A glutamate on one of the target's helices sits in the middle of this binding site, with nonpolar patches on either side. The target is an AcrR family transcriptional regulator from Herbiconiux, and the binder is a nanobody. All structures and binding changes described here come from computation, and none has been observed experimentally.

Target sequence: MPIQPIARVQNDVGAELRGIALQMFAENGYAGTSLQQIADAAGYSKSSVLYHFGSKESLFDAALRPAVEQLSLFLDSIVEKLMADDRRDGFVTEFIDLLLEHRLAAHIIINQGQTLSDIVVIDEARGLIDRIGESFMVGLPTPAQRIRLGVALAGAAYVMVASRPSVAEIEDVDEVREALIDVVTELITPLTR

Starting nanobody: QVQLVESGGGLVQAGGSLRLSCAASGFTLAKYATRWYRQAPGKEREWVAAIMTIKNKAYYADSVKGRFTISRDNAKNTVYLQMNSLKPEDTAVYYCNVFEFRGFVTWYEYWGQGTQVTVSA

Backbone model:
């Protein structure tokens, strides 16, 4: 009979702290959030939070790291596949799902990123987003084509991060997902060969 | 201040080869995708080739595939376009280009002055 690893129990506490921290960083800002506040919200002591993460910056990094890893995978997918057949609309679903799955992280990166540019995980995320934009646009020779793509992608991202982070629990998430896919697809269809 | 300078153009007979260079100052080419465009007299500027930052992935217009090769030398902050099996149809001014992106928005466009390539029959 297989025995569940003890690492899952430790990851459950760490995962809980990362989740609560992510919500608080998105809602109150990085500077406006303390380890004590995170500990209080999670029902742990500050010492326990320090034991798991060591610092506020380390916890912040850990909270954002899953989103940054998914950005990197998305960039790899674009670079390897997009220009082979110029199928920009083939990545719309992946882009929207990335935004929805990591909405709190997107909220932080987009709304606080410039202020936090000295933080390593933020610098990484912004660089990946810049390379994603660059990769999408490499075959678009005119300003009008590049603006159309930019409006479609940046518009979808902004819509997802403009409201309060607690909006993430809105009903009908499938309806929002389909609407975003439809709108972005409609905007970028003239760019497909 | 950012500057792109193309060189290596000239007159060559059909079937010949040229190597174009795009040297950058004021920024690091390795951080951005670099593109070659060309413009023949009376025609619109057309994309020729690109080299990406990630994995050095290179892309080519159908009209130049198999004949042209784009490459980058990070130590010299220079991108090259090796043009083989040149045809009179390749006659154009060739431009080096970089877009600087902030998210999904083109923040700046940088273009060189261009270098003339003339392919005689």
């Amino acid at each position: 009979m297989p025995i569940q690893p003890i690492a899952r129990v430790q990851n459950d506490v760490g995962a809980e702290l990362r989740g609560i921290a992510l919500q608080m960083f998105a809602e109150n800002g990085y500077a406006g959030t303390s380890l004590q506040q995170i500990a209080d919200a999670a029902g742990y002591s500050k010492s326990s939070v320090l034991y798991h993460f060591g610092s506020k910056e380390s916890l912040f990094d850990a909270a954002l790291r899953p989103a940054v890893e998914q950005l990197s995978l998305f960039l790899d997918s674009i670079v390897e596949k997009l220009m082979a057949d110029d199928r920009r609309d083939g990545f719309v679903t992946e882009f929207i799902d990335l935004l929805l799955e990591h909405r709190l992280a997107a909220h932080i990166i987009i709304n606080q990123g410039q202020t936090l540019s000295d933080i390593v995980v933020i610098d990484e995320a912004r660089g990946l987003i810049d390379r994603i934009g660059e990769s999408f646009m490499v075959g678009l020779p005119t300003p009008a084509q590049r603006i159309r793509l930019g409006v479609a992608l940046a518009g979808a991202a902004y819509v997802m991060v403009a409201s309060r982070p607690s909006v993430a629990e809105i009903e009908d998430v499938d309806e929002v997902r389909e609407a975003l896919i439809d709108v972005v697809t409609e905007l970028i269809t003239p760019l497909t060969r | 201040q950012v500057q792109l300078v193309e060189s290596g153009g000239g007159l060559v007979q059909a079937g010949g080869s040229l190597r174009l260079s795009c040297a950058a100052s004021g920024f690091t080419l390795a951080k951005y995708a670099t593109r070659w465009y060309r413009q023949a007299p009376g025609k619109e500027r057309e994309w020729v080739a690109a080299i990406m930052t990630i994995k050095n992935k290179a892309y080519y217009a159908d009209s130049v595939k198999g004949r042209f090769t784009i490459s980058r030398d990070n130590a010299k902050n220079t991108v090259y376009l090796q043009m083989n099996s040149l045809k009179p149809e390749d006659t154009a001014v060739y431009y080096c280009n970089v877009f600087e992106f902030r998210g999904f928005v083109t923040w700046y466009e940088y273009w060189g002055q261009g270098t003339q390539v003339t392919v005689s029959a």

Residues are numbered sequentially along each chain, without an antibody numbering scheme. The central glutamate is target E134, and the binder's three loops, CDR1, CDR2 and CDR3, all touch it at the start. Each variant is compared with the parent sequence, meaning the best design so far.

## Variant 1

Problem: Is R102A/G103R/F104I worth synthesizing if the goal is tighter binding?

Solution: No, it is predicted to bind far worse. In the parent's CDR3, R102 only grazes target D130, the G103 backbone hydrogen-bonds to D130, and F104 rests against target F95, I132, G133, L153 and A154. The variant has no reliable placement, so the loss cannot be assigned to one edit.

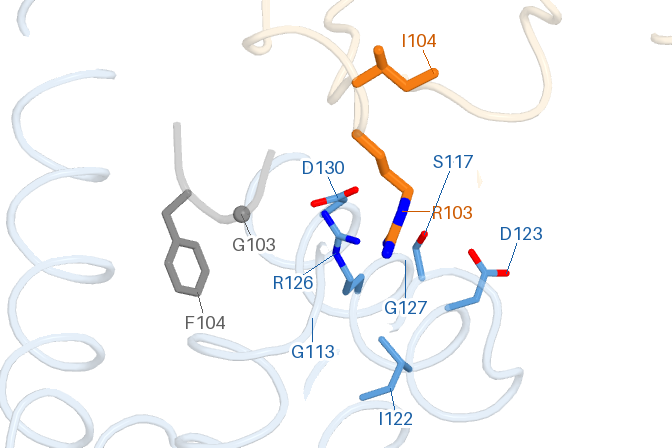
F104I and G103R are laid onto the earlier design's pose near target R126 and D130, with old side chains gray, new ones orange and target residues blue. Only one of the repeated predictions is pictured each time, with dashes for its possible hydrogen bonds; only those that persist from model to model count as bonds in the text.

## Variant 2

Problem: How would you characterise the impact of F99Y on the bound state?

Solution: The modelled bound state is greatly destabilised. F99, in CDR3, lies against target R146. Tyrosine adds only a hydroxyl, yet the binding geometry becomes uncertain, and the contacts do not explain why.

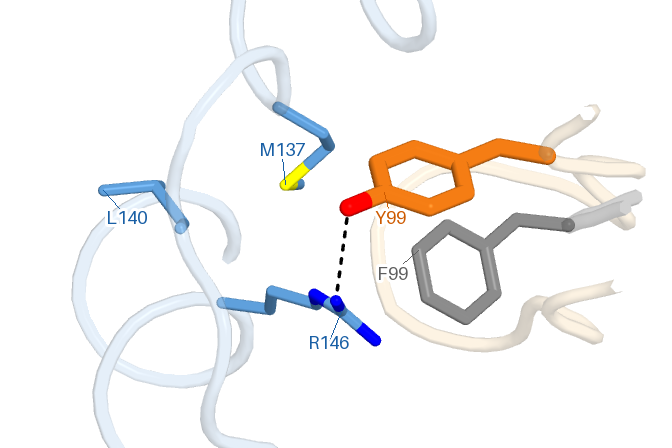
F99Y is shown with target M137, L140 and R146.

## Variant 3

Problem: Categorise M52L: affinity-enhancing, affinity-reducing or affinity-neutral.

Solution: It is predicted to be affinity-reducing. M52, in CDR2, touches target E134, S135 and V138, while the leucine variant finds no dependable pose. Branched leucine may fit these particular surroundings less easily than flexible methionine.

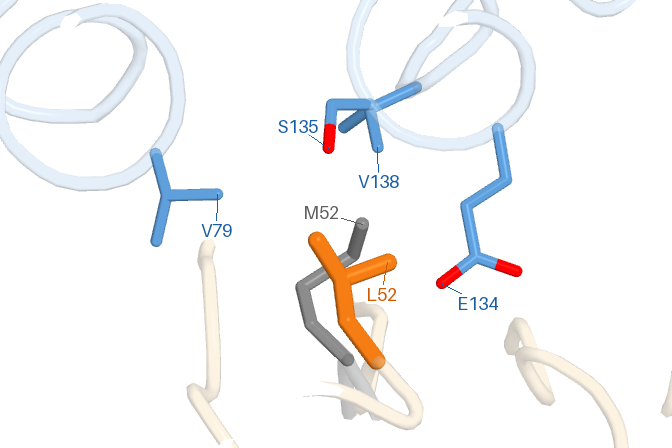
M52L is shown with target V79, E134, S135 and V138.

## Variant 4

Problem: True or false: F104R would boost the binder's affinity for the target.

Solution: False; predicted affinity drops steeply. F104 occupies a nonpolar pocket lined by target F95, I132, L153 and A154, and with arginine the complex cannot be modelled convincingly. The likely cause is the cost of burying a charge among hydrocarbon side chains.

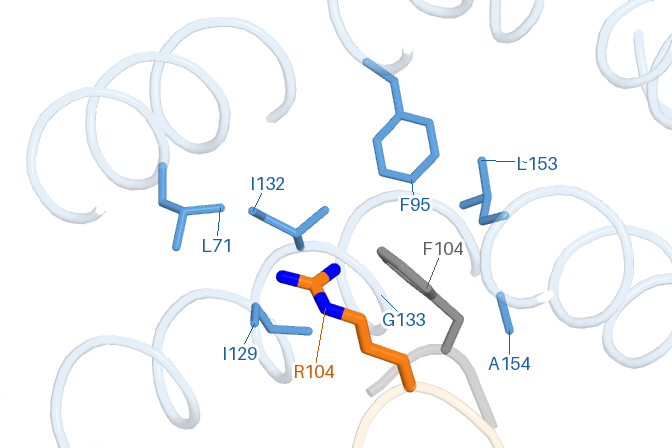
F104R is laid onto the earlier design's pose among target F95, I132, L153 and A154.

## Variant 5

Problem: Is G103P worth making for tighter binding?

Solution: No, binding is expected to be much weaker. The G103 backbone hydrogen-bonds to target D130, and the proline variant has no trustworthy pose. Proline lacks an amide hydrogen and restricts the backbone, so it could both remove that bond and distort the loop beside binder F104.

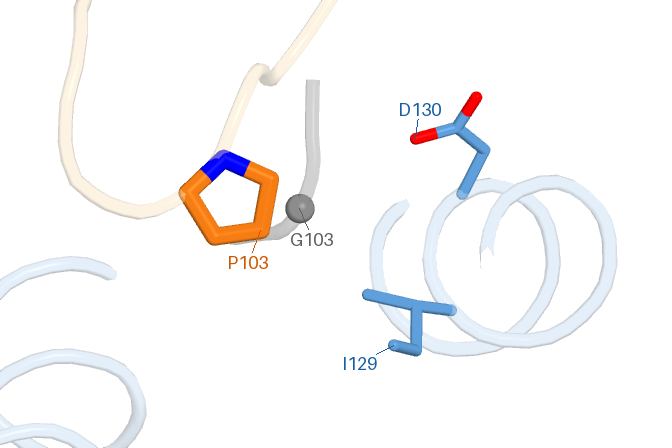
G103P is shown with target I129 and D130.

## Variant 6

Problem: What does E109D do to the bound state?

Solution: The computed bound state is essentially unaltered, and the parent stays. At this CDR3 position, the shorter aspartate keeps glutamate's salt bridge to target R146. Binder T53 gains a hydrogen bond to target R131 and binder W107 meets target P143, while G103 loses its bond to target D130. These changes may roughly cancel.

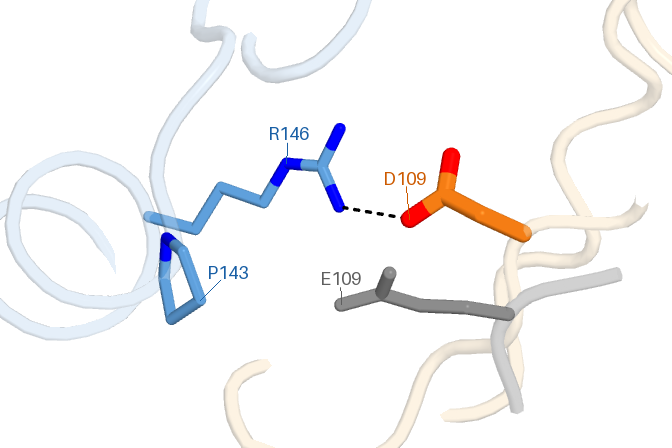
E109D is shown with target P143 and R146.

## Variant 7

Problem: Is T53S/I54F/F99Y affinity-enhancing, affinity-reducing or affinity-neutral?

Solution: It is predicted to be affinity-enhancing, and all three edits are carried forward. In CDR2, T53 only brushes target R131 and E134, whereas S53 hydrogen-bonds to E134 through both backbone and side chain. F54 keeps isoleucine's contacts with target L75 and V79 and also reaches R131. Y99 still lies against target R146, and binder F104 adds target I129.

F99Y alone fares badly, so the CDR2 edits probably supply the gain or make the tyrosine acceptable, though neither is tested alone.

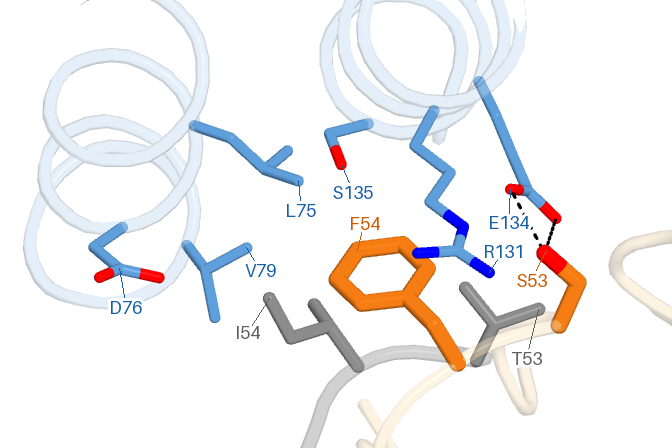
I54F and T53S are shown with target L75, V79, R131 and E134.

## Variant 8

Problem: True or false: S53R would raise affinity.

Solution: False; computed affinity falls sharply. S53 makes close hydrogen bonds to target E134, and the arginine variant settles into no clear pose. A positive charge looks attractive beside a glutamate, but arginine may be too long for this spot, which also borders positively charged target R131.

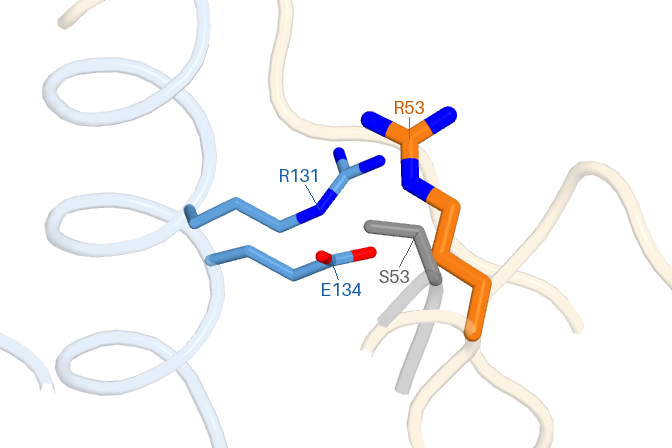
S53R is shown with target R131 and E134.

## Variant 9

Problem: Does F54P merit synthesis as a tighter binder?

Solution: Probably not; predicted binding is about unchanged, so F54 stays. The ring touches target L75, V79 and R131, while proline makes no lasting contact and the binder shifts. Binder M52 now meets target V79, and binder K57 and Y59 form a salt bridge and a hydrogen bond, respectively, with target D76. Binder A33 loses target E134, and binder Y37 loses target P141. The similar outcome seems to reflect a different, compensating fit.

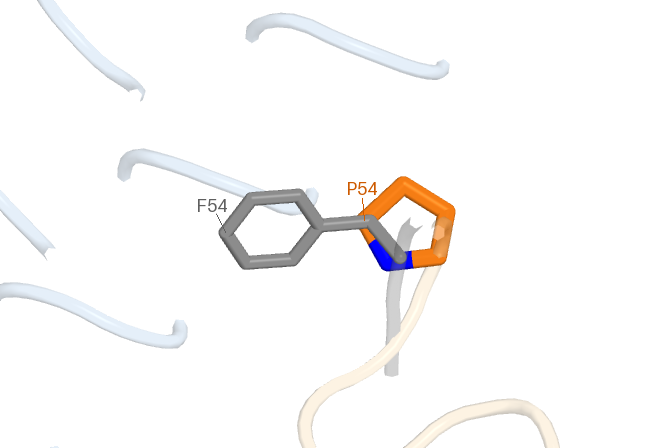
F54P is shown with the old binder laid onto the new pose and no target residue close enough to draw.

## Variant 10

Problem: How does M52L affect the bound state of the current parent?

Solution: The modelled bound state is stabilised, and L52 is kept. Methionine touches target E134, S135 and V138; leucine touches E134 and V79, although binder A33 loses its backbone hydrogen bond to E134. The same edit is unfavorable in the starting design. The new neighbors S53 and F54 may help leucine reach the nonpolar V79, a reminder that an edit's effect depends on its background.

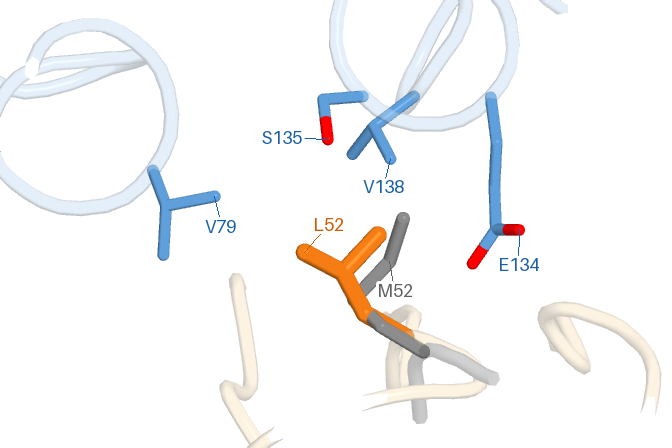
M52L is shown with target V79, E134, S135 and V138.

## Variant 11

Problem: Categorise S53R/F101Y by its effect on affinity.

Solution: It is predicted to be strongly affinity-reducing. R53 trades serine's hydrogen bonds for a salt bridge with target E134. In CDR3, Y101 keeps phenylalanine's contacts with target E134 and M137 and adds D130 and G133. Elsewhere, binder A33, Y37 and W47 lose contacts with target E134, L140 and M83, respectively. S53R is the likelier culprit, since it is harmful alone, and a new salt bridge evidently guarantees nothing.

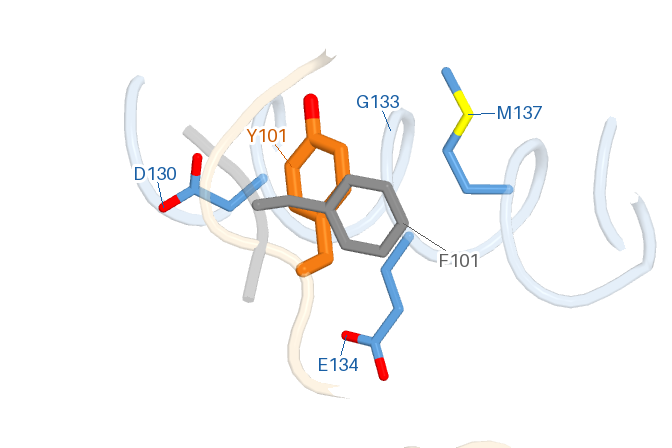
F101Y is shown with target D130, G133, E134 and M137.

## Variant 12

Problem: True or false: F101A would boost affinity.

Solution: True, predicted affinity goes up, and A101 joins the parent sequence. The ring lies over target E134 and M137, while alanine sits against G133 and E134. Binder R35 and Y99 gain hydrogen bonds to the backbones of target M137 and E134, respectively. Removing bulk may let the binder settle better against this helix. The gain comes even though Y99 loses target R146, binder Y37 loses its bond to target L140, and R35 approaches the like charge of R146.

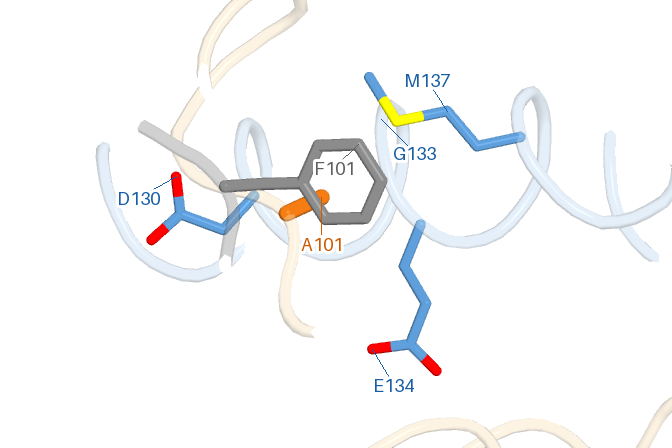
F101A is shown with target D130, G133, E134 and M137.

## Variant 13

Problem: Is A50V/F104L worth synthesizing for tighter binding?

Solution: Yes, it is predicted to bind more tightly, and both edits are retained. In CDR2, A50 touches target V138, while V50 touches M137. L104 keeps the ring's contacts with target I129, I132, L153 and A154, giving up F95 for F136 and G150. Binder L52 gains target V138, V105 gains target V151, and Y99 recovers its hydrogen bond to target R146, though R35 loses its bond to target M137. Both new side chains plausibly suit their nonpolar surroundings, but their contributions cannot be separated.

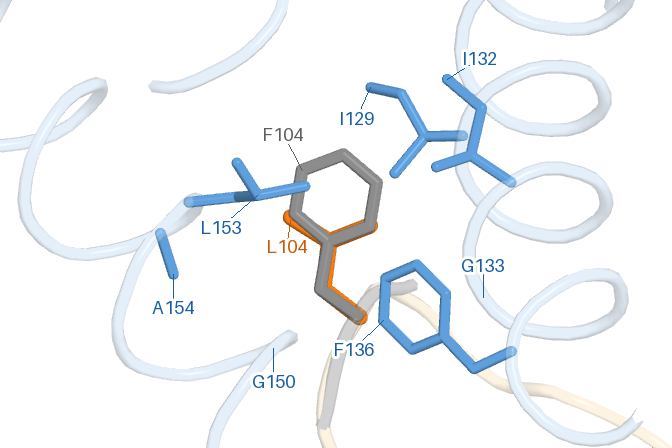
F104L is shown among target I129, I132, F136, G150, L153 and A154.

## Variant 14

Problem: How would you characterise the bound state after G103D/L104F/E109Y?

Solution: It is predicted to be severely destabilised, with no well-defined pose. In the parent, G103 bonds to target D130, L104 fills the pocket, and E109 is only marginally in contact with target R146. Phenylalanine works at position 104 in earlier parents, so suspicion falls more on D103, which would set one negative charge beside another. That edit is not isolated, however.

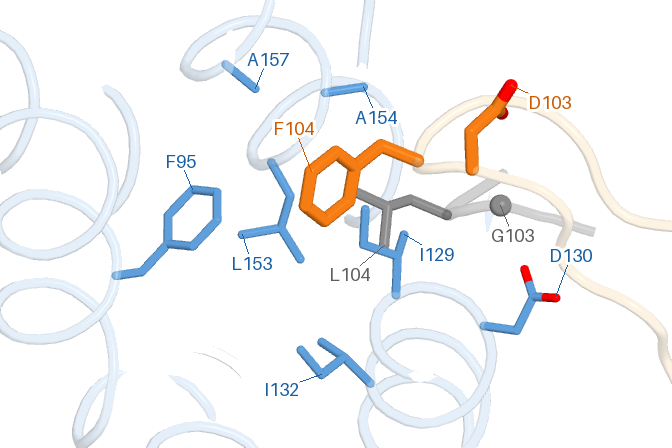
L104F and G103D are shown with target F95, D130, I132 and L153.

## Variant 15

Problem: Which affinity category fits L52E: enhancing, reducing or neutral?

Solution: Reducing, by a large predicted margin. L52 nestles against target V79 and V138, and the glutamate variant cannot be placed reliably. A carboxylate probably suits neither these valines nor the nearby negative charge of target E134.

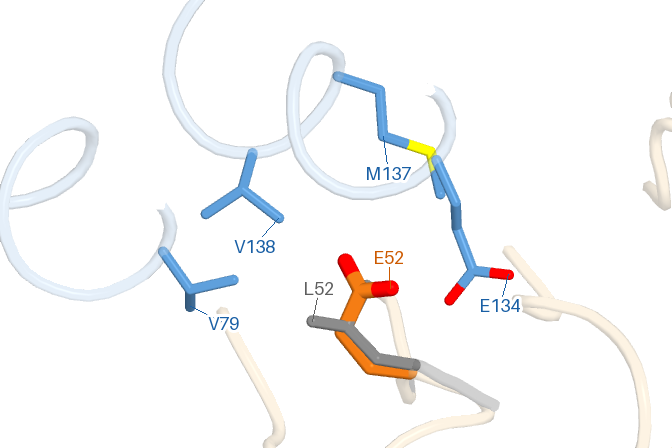
L52E is laid onto the earlier design's pose near target V79, E134, M137 and V138.

## Variant 16

Problem: True or false: V50I/A101S would improve affinity.

Solution: False; predicted affinity goes down. I50 touches target M137, as valine does. S101 keeps alanine's contacts with target G133 and E134 and adds a hydrogen bond to the backbone of target D130. The contacts do not account for the decline, though both edits add bulk where space may be tight.

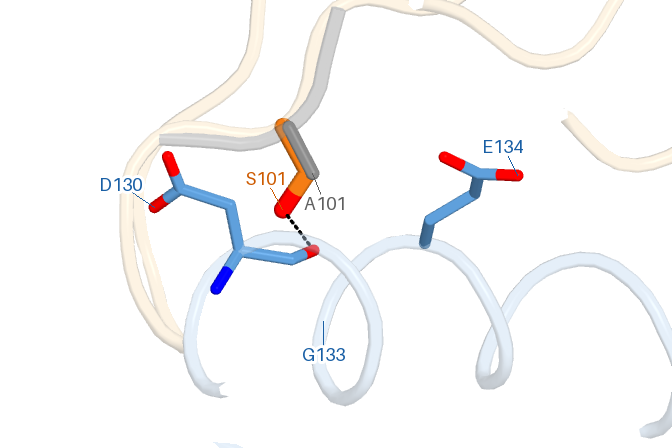
A101S is shown with target D130, G133 and E134.

## Variant 17

Problem: Would A33L/K55R be worth making for tighter binding?

Solution: No, it is expected to bind far worse. In CDR1, L33 touches target E134 and M137 as alanine does, but lacks its backbone hydrogen bond to E134. In CDR2, R55 preserves lysine's salt bridge with target D76 and also leans against that residue. Binder V50 loses target M137, and Y99 loses its bond to target R146. The larger leucine may push the binder off the helix, although K55R could contribute.

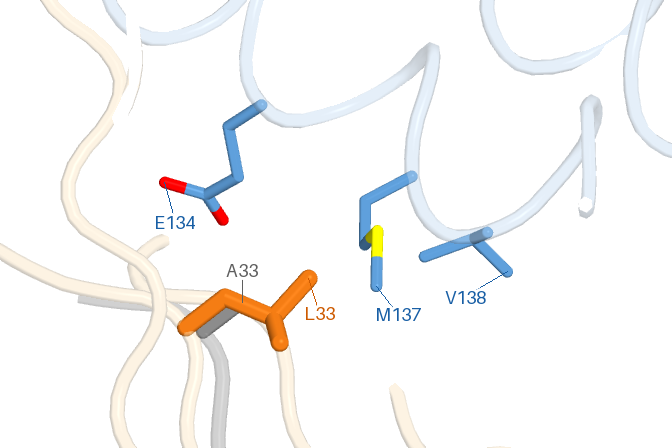
A33L is shown with target E134, M137 and V138.

## Variant 18

Problem: What is the impact of L52V/A101H/G103K on the bound state?

Solution: The computed bound state is heavily destabilised, and its geometry is unresolved. In the parent, L52 spans target V79 and V138, A101 sits against target G133 and E134, and G103 bonds to target D130. Valine may fall short, and histidine or lysine may crowd the helix, but no single cause can be identified.

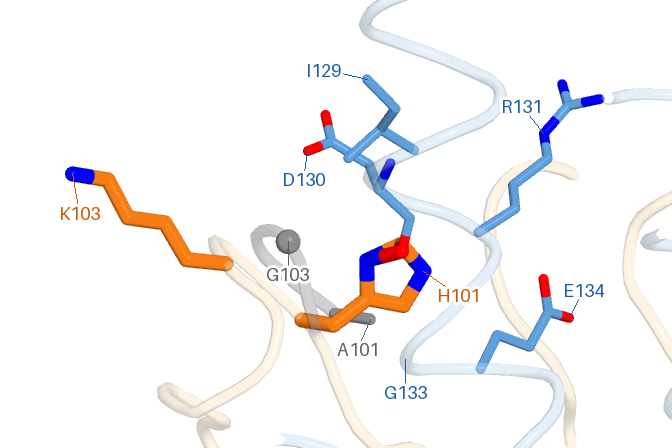
A101H and G103K are shown with target D130, R131, G133 and E134.

## What the target wants

The best design overall is variant 13, which carries A50V/M52L/T53S/I54F/F99Y/F101A/F104L. It is predicted to bind far better than the start, and its interface is modelled with confidence.

Final nanobody: QVQLVESGGGLVQAGGSLRLSCAASGFTLAKYATRWYRQAPGKEREWVAVILSFKNKAYYADSVKGRFTISRDNAKNTVYLQMNSLKPEDTAVYYCNVYEARGLVTWYEYWGQGTQVTVSA

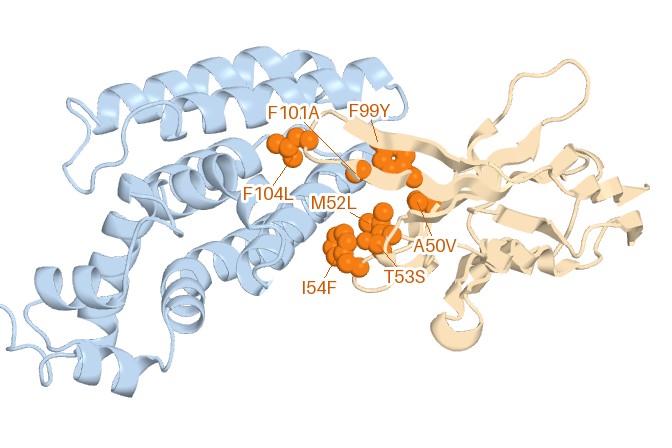
The final complex shows the target in pale blue, the binder in pale orange and the side chains that differ from the start as orange spheres.

The predictions favor small binder residues along the helix bearing target D130 and E134. A33 and S53 hydrogen-bond to E134, A101 fits close beside it, and the G103 backbone bonds to D130.

On either side, they favor nonpolar side chains. Binder L104 fills the pocket formed by target I129, I132, F136, G150, L153 and A154, with binder V105 and W107 covering the adjoining helix. Binder V50, L52, F54 and Y59 together cover target L75, V79, M83, M137 and V138. Polar links complete the interface, from binder K55 to target D76 and from binder Y99 to target R146.

The predictions argue against charge at binder positions 52 and 104, arginine at 53, and proline at 103. Other replacements of G103, and a larger residue at 33, also look risky, though they appear only in combinations. L52 and Y99 are favored only in the company of other edits, so each substitution needs judging in the sequence that will carry it.